# Side-chain replacements in a minibinder for a bacterial thioredoxin-like protein

The target, a bacterial thioredoxin-like fold domain-containing protein: MHQAKKMKKLVFLSFLIFSFSAFSQGEVKTKIQWLKFEKAEELAAEYDSDMLIFFFRNSCSDCNRMKEETLKNPEIIKLINENFFPVMLNGRTKDTIIYNGKEYFNQQPIKQGSNFRHDLYHELAESIKGQYYYPYIVIIDGEHKKVKNIPGFKPAVLLKRILLQLLK

The starting binder, 78 residues long: MAERNPDGGATREVLRELIYEVAELIARIPGDSAEDKRLAKRYDDYVIYLQKDDADLDELEARLRALIADLRRRIARL

Modelled complex:
């Protein structure tokens, strides 16, 4: 009698645990799960996996189009959430960013014209004929090595192809 | 559909539609040859050129339409 009631309670508890797992697994991710930079770096190192850093700026039509179209594509969302630790960064932020144990700043030399890019963006991206363009995706592994540069606006079909080729 | 200027000249919106079409056509090509990699670079160059304030939009339109035609011929041979 008493053991039969305990078995029913254990089966009920197991069913509740399964229900929590099924309920959580039933949620469809409709957005890229953007991380803070330092958290993404920590996770990439812990899991020996890649960061995906999307650099944007304000008043950038290609950046806005990529945010509203490419990065809202369900296949892109799935690829990024499953394979990368994603970060969205304003390339002109005034925040201090710590990367690989070093501090990076936005030092805007007024005398040099409109050099408004953050030092981390300058470090991680590559110039094109001496100029830096937005948007810009950089992929870096858990050992802080550059894996891929993806310059400029990419529609979903082309970004998907680039990411799939990288993951082979 | 993106609108043209009143004089029939290209707008940046027209060029962005053509850039989308180029990207869709490129995605249908295998992408494993040196020629295919140069094509991806050429796409990037056009996207970046369009960001320039002084970009020649009518010249870029002509180049993009020629590229679309070339890509369609290449796809037809696959």
């Amino acid at each position: 009698m008493h053991q039969a009631k305990k078995m029913k309670k254990l089966v009920f508890l197991s069913f509740l645990i399964f229900s929590f797992s099924a309920f959580s697994q039933g949620e469809v991710k409709t957005k890229i799960q953007w991380l803070k930079f330092e958290k993404a770096e920590e996770l990439a190192a812990e899991y020996d996996s890649d960061m995906l850093i999307f650099f944007f700026r304000n008043s950038c039509s290609d950046c806005n189009r990529m945010k509203e179209e490419t990065l809202k594509n369900p296949e892109i969302i799935k690829l990024i959430n499953e394979n990368f630790f994603p970060v969205m960064l304003n390339g002109r932020t005034k925040d201090t960013i710590i990367y690989n144990g070093k501090e990076y700043f936005n030092q805007q030399p007024i005398k040099q014209g409109s050099n408004f890019r953050h030092d981390l963006y300058h470090e991680l991206a590559e110039s094109i004929k001496g100029q830096y363009y937005y948007p810009y995706i950089v992929i870096i592994d858990g050992e802080h090595k550059k894996v891929k540069n993806i310059p400029g606006f990419k529609p979903a079909v082309l970004l998907k192809r680039i990411l799939l080729q990288l993951l082979k | 559909m993106a609108e043209r200027n009143p004089d029939g000249g290209a707008t940046r919106e027209v060029l962005r539609e053509l850039i989308y079409e180029v990207a869709e056509l490129i995605a249908r090509i295998p992408g494993d040859s040196a020629e295919d990699k140069r094509l991806a670079k050429r796409y990037d160059d056009y996207v970046i050129y369009l960001q320039k304030d002084d970009a020649d939009l009518d010249e870029l339109e002509a180049r993009l339409r020629a590229l679309i035609a070339d890509l369609r011929r290449r796809i037809a041979r696959l």

The target's site includes a helical patch bearing Asp62, Arg65 and Glu69, a loop with Ile128, Tyr133 and Tyr134, and a stretch from Pro151 through Phe153, Lys154 and Pro155 into a helix carrying Val157, Leu158 and Arg161. The binder faces it with two helices and their connecting loop.

Binding was never measured, and every structure and outcome here is a computed prediction. Each mutant is made from, and compared with, the best design so far, called the template.

## 1. Pro30Ser and Tyr43Ile

Is this mutant at least as good as the template? No, it is predicted to fall far short.

In the template, binder Pro30 in the connecting loop only grazes target Arg161. Tyr43, on helix 2, hydrogen-bonds to the backbone of target Phe153 and lies against Lys154 and Leu158. Isoleucine cannot make that bond, but the mutant has no reliable modelled placement, and the two replacements cannot be judged separately.

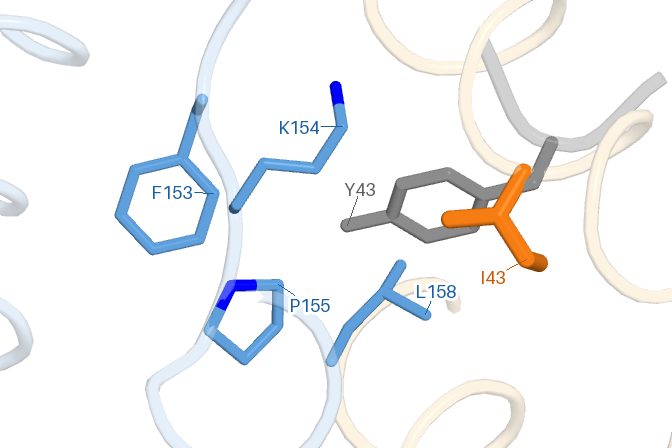
Tyr43Ile, with the old side chain in gray, the new one in orange, and target Phe153, Lys154, Pro155 and Leu158 in blue. Only one of the repeated predictions is pictured each time, with dashes for its possible hydrogen bonds; the discussion ignores those that don't recur across predictions.

## 2. Ala27Glu

Does Ala27Glu make the binder bind better? No, predicted binding is much worse.

Binder Ala27, on helix 1, rests against target Val157, and its backbone hydrogen-bonds to Arg161. With glutamate, no dependable binding arrangement emerges. A long, charged side chain probably suits this nonpolar spot poorly, despite the nearby arginine.

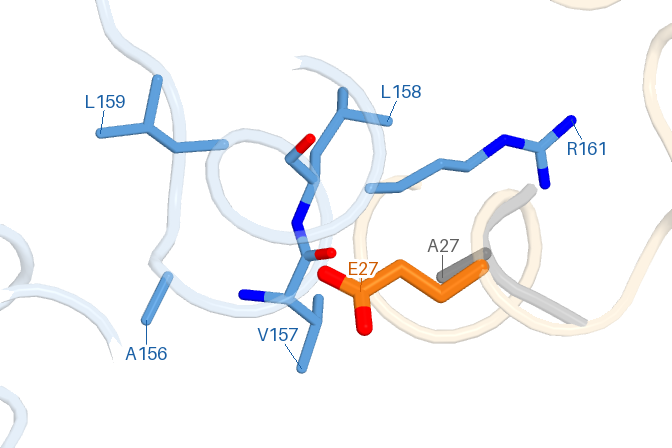
Ala27Glu overlaid on the template's pose, near target Val157, Leu158 and Arg161.

## 3. Leu78Gln

Is the Leu78Gln mutant a tighter or a looser binder? Tighter, by prediction, and it becomes the template.

Neither side chain at the binder's last position makes lasting contact with the target. Elsewhere, the backbone of binder Pro30 gains a hydrogen bond to target Gln165, while Ala27 loses its hold on target Val157 and Arg161. These shifts do not readily explain the gain.

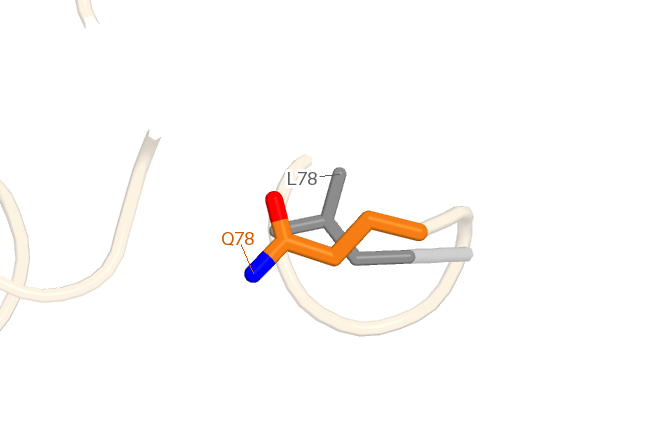
Leu78Gln, with the old binder overlaid on the new pose and no target residue close enough to draw.

## 4. Pro30Ser

Does Pro30Ser alone push affinity up or down? Sharply down in the model.

The binder's loop loses its backbone hydrogen bond to target Gln165, and serine merely brushes Arg161. Binder Ile26 leaves target Leu158, although Tyr20 gains packing against target Arg65 and Ala27 against target Val157. Proline restricts backbone motion, so it may hold this loop in a useful shape.

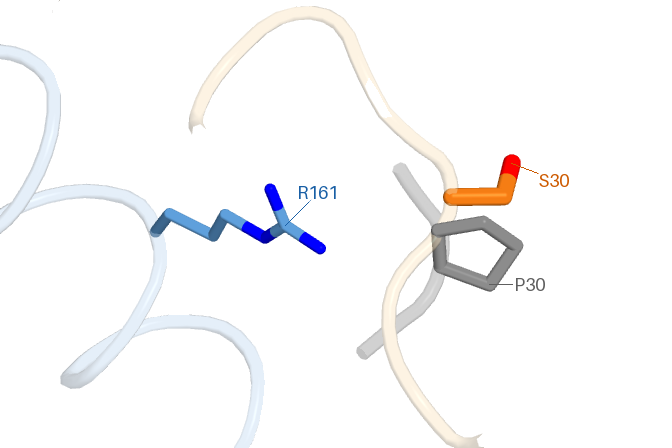
Pro30Ser beside target Arg161.

## 5. Tyr43Arg and Asp44Met

Does this mutant lose affinity? Yes, a large loss is predicted.

These replacements on helix 2 remove both the tyrosine that grips target Phe153, Lys154 and Leu158 and the aspartate that forms a salt bridge with Lys154. The model cannot place the mutant with confidence. Bringing a positive charge toward that lysine while removing its partner is plausibly costly, though each replacement's share is unknown.

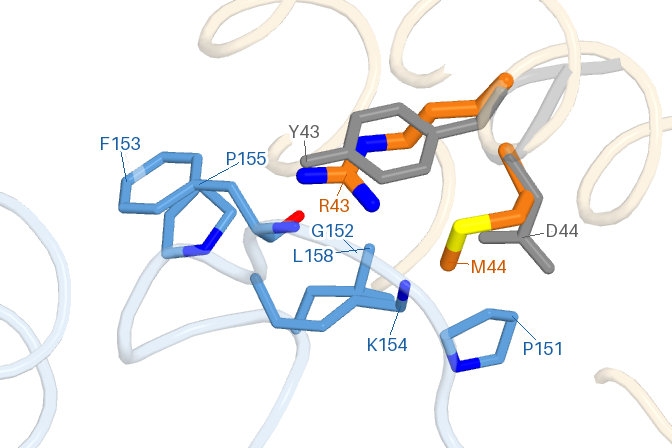
Tyr43Arg and Asp44Met overlaid on the template's pose, near target Phe153, Lys154, Pro155 and Leu158.

## 6. Ala27Val and Ile48Phe

Does this mutant meet the template's standard? Yes, it is predicted to surpass it, and both replacements carry forward.

Binder Ala27 has only a light touch on target Val157 and Arg161. Valine nestles against both and Leu158, and the backbone bond to Arg161 returns. On helix 2, phenylalanine keeps isoleucine's contacts with target Ile128 and Tyr133 and also reaches Pro151 and Gly152. Either improved fit could outweigh the loss of binder Ile26's packing and Pro30's hydrogen bond.

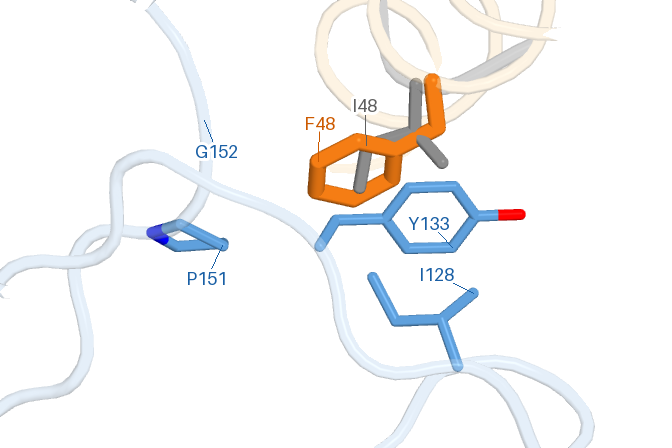
Ile48Phe among target Ile128, Tyr133, Pro151 and Gly152.

## 7. Ala23Glu and Lys52Arg

Do these replacements improve binding? No, the mutant is expected to bind far more weakly.

Binder Ala23, on helix 1, sits against target Pro155 and Leu158. Glutamate trades Leu158 for Phe153 and forms a salt bridge with target Arg65, while binder Tyr20 loses its hydrogen bond to target Glu69. Binder position 52, just beyond helix 2, stays peripheral with either side chain. Crowding a charge into alanine's nonpolar niche is the likelier cause, though it is not tested alone.

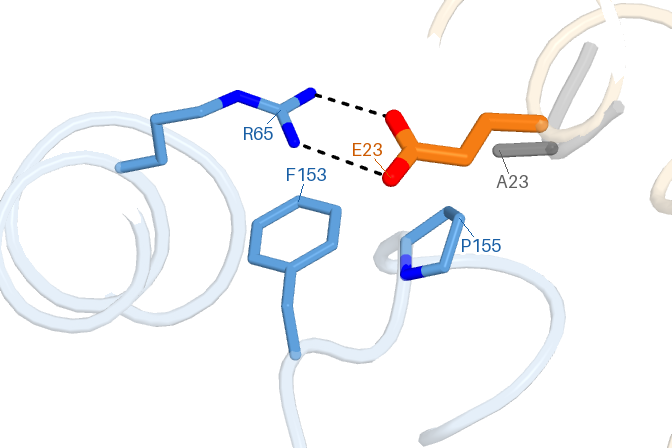
Ala23Glu with target Arg65, Phe153 and Pro155, the old binder overlaid on the new pose.

## 8. Tyr20Gln and Val27His

Is this mutant tighter or looser than the template? Much looser, according to the prediction.

On helix 1, Tyr20 spans target Arg65, Phe153 and Pro155 and hydrogen-bonds to Glu69, whereas glutamine keeps only Pro155. Of Val27's partners, histidine retains only target Val157. Binder Ile26 and Pro30 pick up contacts, but these apparently cannot compensate for thinner packing at both replaced positions.

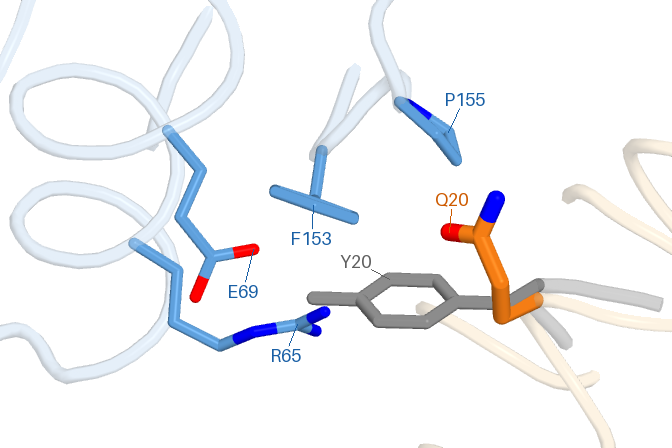
Tyr20Gln with target Arg65, Glu69, Phe153 and Pro155.

## 9. Glu24Val

Which way does Glu24Val move affinity? Neither way, it seems: predicted binding is about the same, and the template stays.

Binder Glu24, on helix 1, leans on target Val157, which valine hardly reaches. Binder Tyr20 also loses its contacts with target Glu69 and Phe153. The steady outcome suggests that position 24 contributes little and that some of Tyr20's contacts are dispensable.

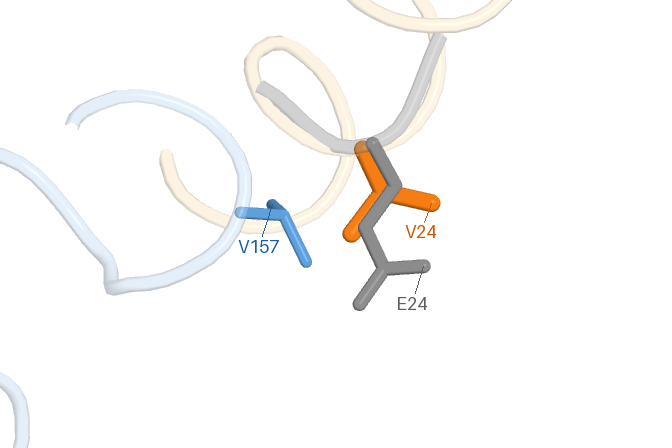
Glu24Val beside target Val157.

## 10. Pro30Gln

Does Pro30Gln cost affinity? Yes, predicted affinity drops.

Binder Pro30 now only skims target Arg161, and glutamine makes no consistent contact. The backbone bond from binder Val27 to that arginine also disappears. As with serine, a more flexible loop may be responsible, since proline itself touches so little.

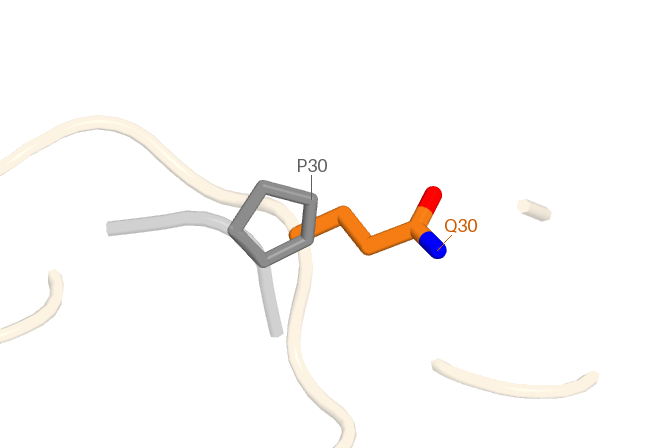
Pro30Gln, with no target residue near enough to draw.

## 11. Val27Leu

Is the Val27Leu mutant at least the template's equal? No, its predicted binding falls well short.

Leucine keeps valine's packing against target Val157 and Arg161 and the backbone bond to Arg161, but loses Leu158. Binder Pro30 gains a backbone bond to the same arginine. These changes look modest for so large a drop, but together with glutamate and histidine they suggest that longer side chains fit poorly here.

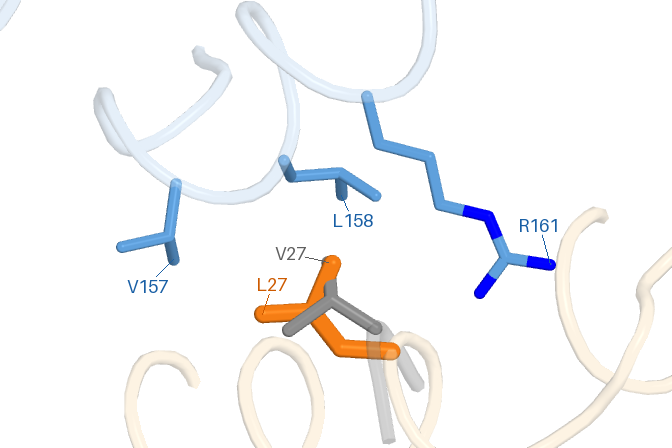
Val27Leu against target Val157, Leu158 and Arg161.

## 12. Gln51Glu

Does Gln51Glu strengthen binding? No, modelled binding weakens.

Binder Gln51, at the end of helix 2, hydrogen-bonds to target Asp62 and the backbone of Tyr134. Glutamate loses both bonds and places a negative charge beside Asp62. Its shape is nearly identical, so the loss probably reflects repulsion and the missing amide hydrogen-bond donor.

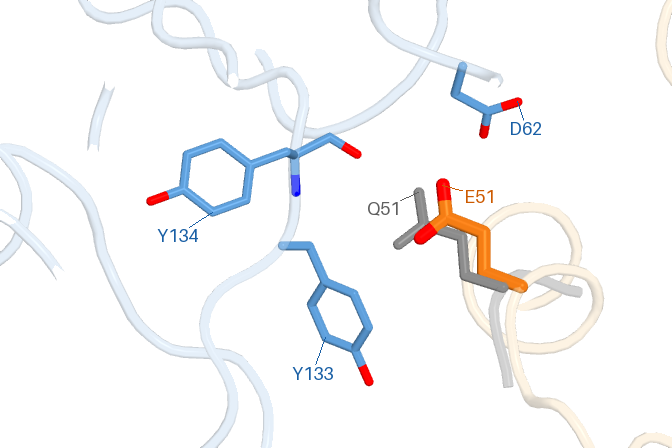
Gln51Glu near target Asp62, Tyr133 and Tyr134.

## 13. Glu24Ala and Phe48Ile

Does this mutant bind more tightly or more loosely? Neither; predicted affinity roughly matches the template, which is kept.

Alanine at binder position 24 scarcely reaches target Val157. Isoleucine at 48 gives up target Pro151 and Gly152 but keeps Ile128 and Tyr133. Unless the replacements offset each other, phenylalanine's extra reach adds little, which hints that Val27 supplied most of the sixth mutant's gain.

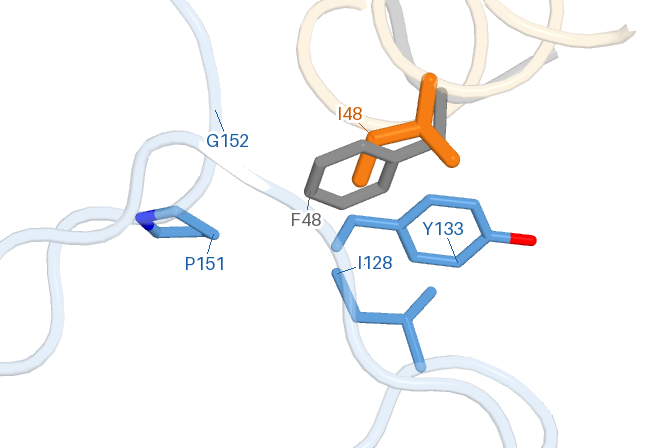
Phe48Ile among target Ile128, Tyr133, Pro151 and Gly152.

## 14. Tyr43His

Does Tyr43His raise or lower affinity? It lowers predicted affinity greatly.

Histidine still touches target Leu158, but loses tyrosine's packing against Lys154 and its hydrogen bond to the Phe153 backbone. The shorter ring presumably cannot span the distance. This single replacement supports the idea that losing the tyrosine also hurts the isoleucine and arginine mutants.

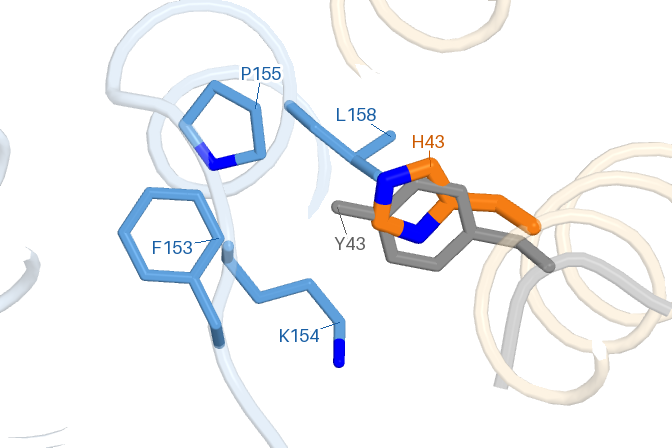
Tyr43His with target Phe153, Lys154, Pro155 and Leu158.

## 15. Arg16Tyr

Does the Arg16Tyr mutant give up affinity? No, it is predicted to gain, and it becomes the template.

Binder Arg16, on helix 1, lies against target Arg65, putting two positive charges together. Tyrosine packs against Asp62, Arg65 and Phe153 and hydrogen-bonds to Asp62. Binder Ile19 also reaches target Phe153, and Pro30 gains a backbone bond to target Arg161. The neutral ring likely relieves repulsion while covering more surface.

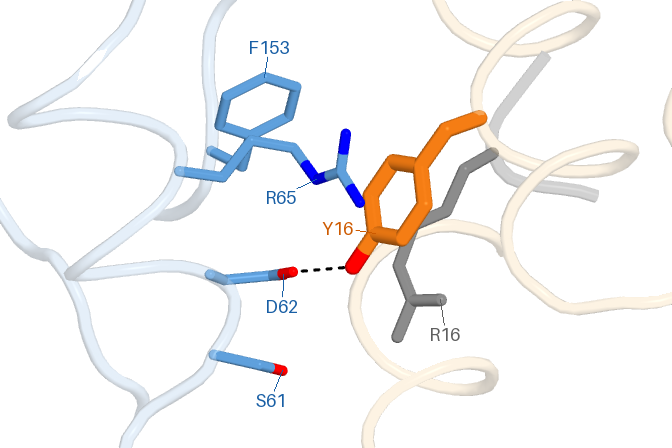
Arg16Tyr with target Ser61, Asp62, Arg65 and Phe153.

## What the target wants from a binder

The best design carries Arg16Tyr, Ala27Val, Ile48Phe and Leu78Gln. Its interface is modelled confidently, and its predicted binding is far better than the starting binder's.

Its sequence: MAERNPDGGATREVLYELIYEVAELIVRIPGDSAEDKRLAKRYDDYVFYLQKDDADLDELEARLRALIADLRRRIARQ

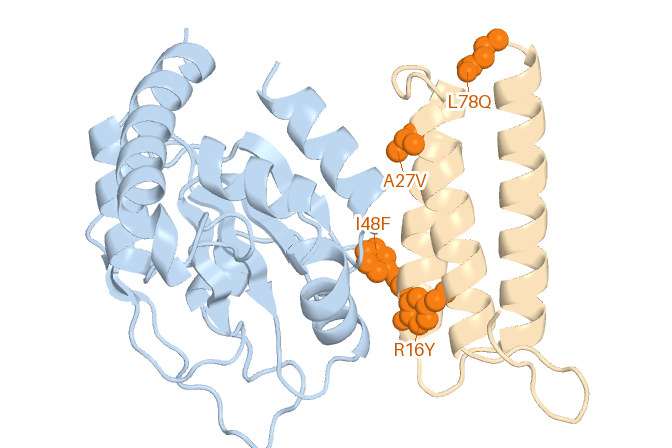
The final complex, with the target in pale blue, the binder in pale orange and side chains that differ from the start as orange spheres.

On helix 1, the predictions favor tyrosine at binder position 16, facing target Asp62, Arg65 and Phe153. They favor compact nonpolar side chains against the target's Pro155, Val157 and Leu158, with valine at binder position 27 and probably alanine at 23. Tyr20 also looks worth keeping, though it and Ala23 are only tested in double mutants. Pro30 appears to shape the loop where the binder's backbone meets target Arg161.

On helix 2, they favor Tyr43 for reaching the backbone of target Phe153, and Gln51 as a neutral hydrogen-bonding partner for target Asp62. Binder Asp44 pairs with target Lys154, but its value is not isolated. Position 48 seems to accept isoleucine or phenylalanine, position 24 on helix 1 is tolerant, and Gln78 is favored for no evident interface reason.

The predictions argue against like charges beside target Asp62 or Arg65, glutamate in the nonpolar patch, side chains longer than valine at binder position 27, and giving up Pro30 or Tyr43.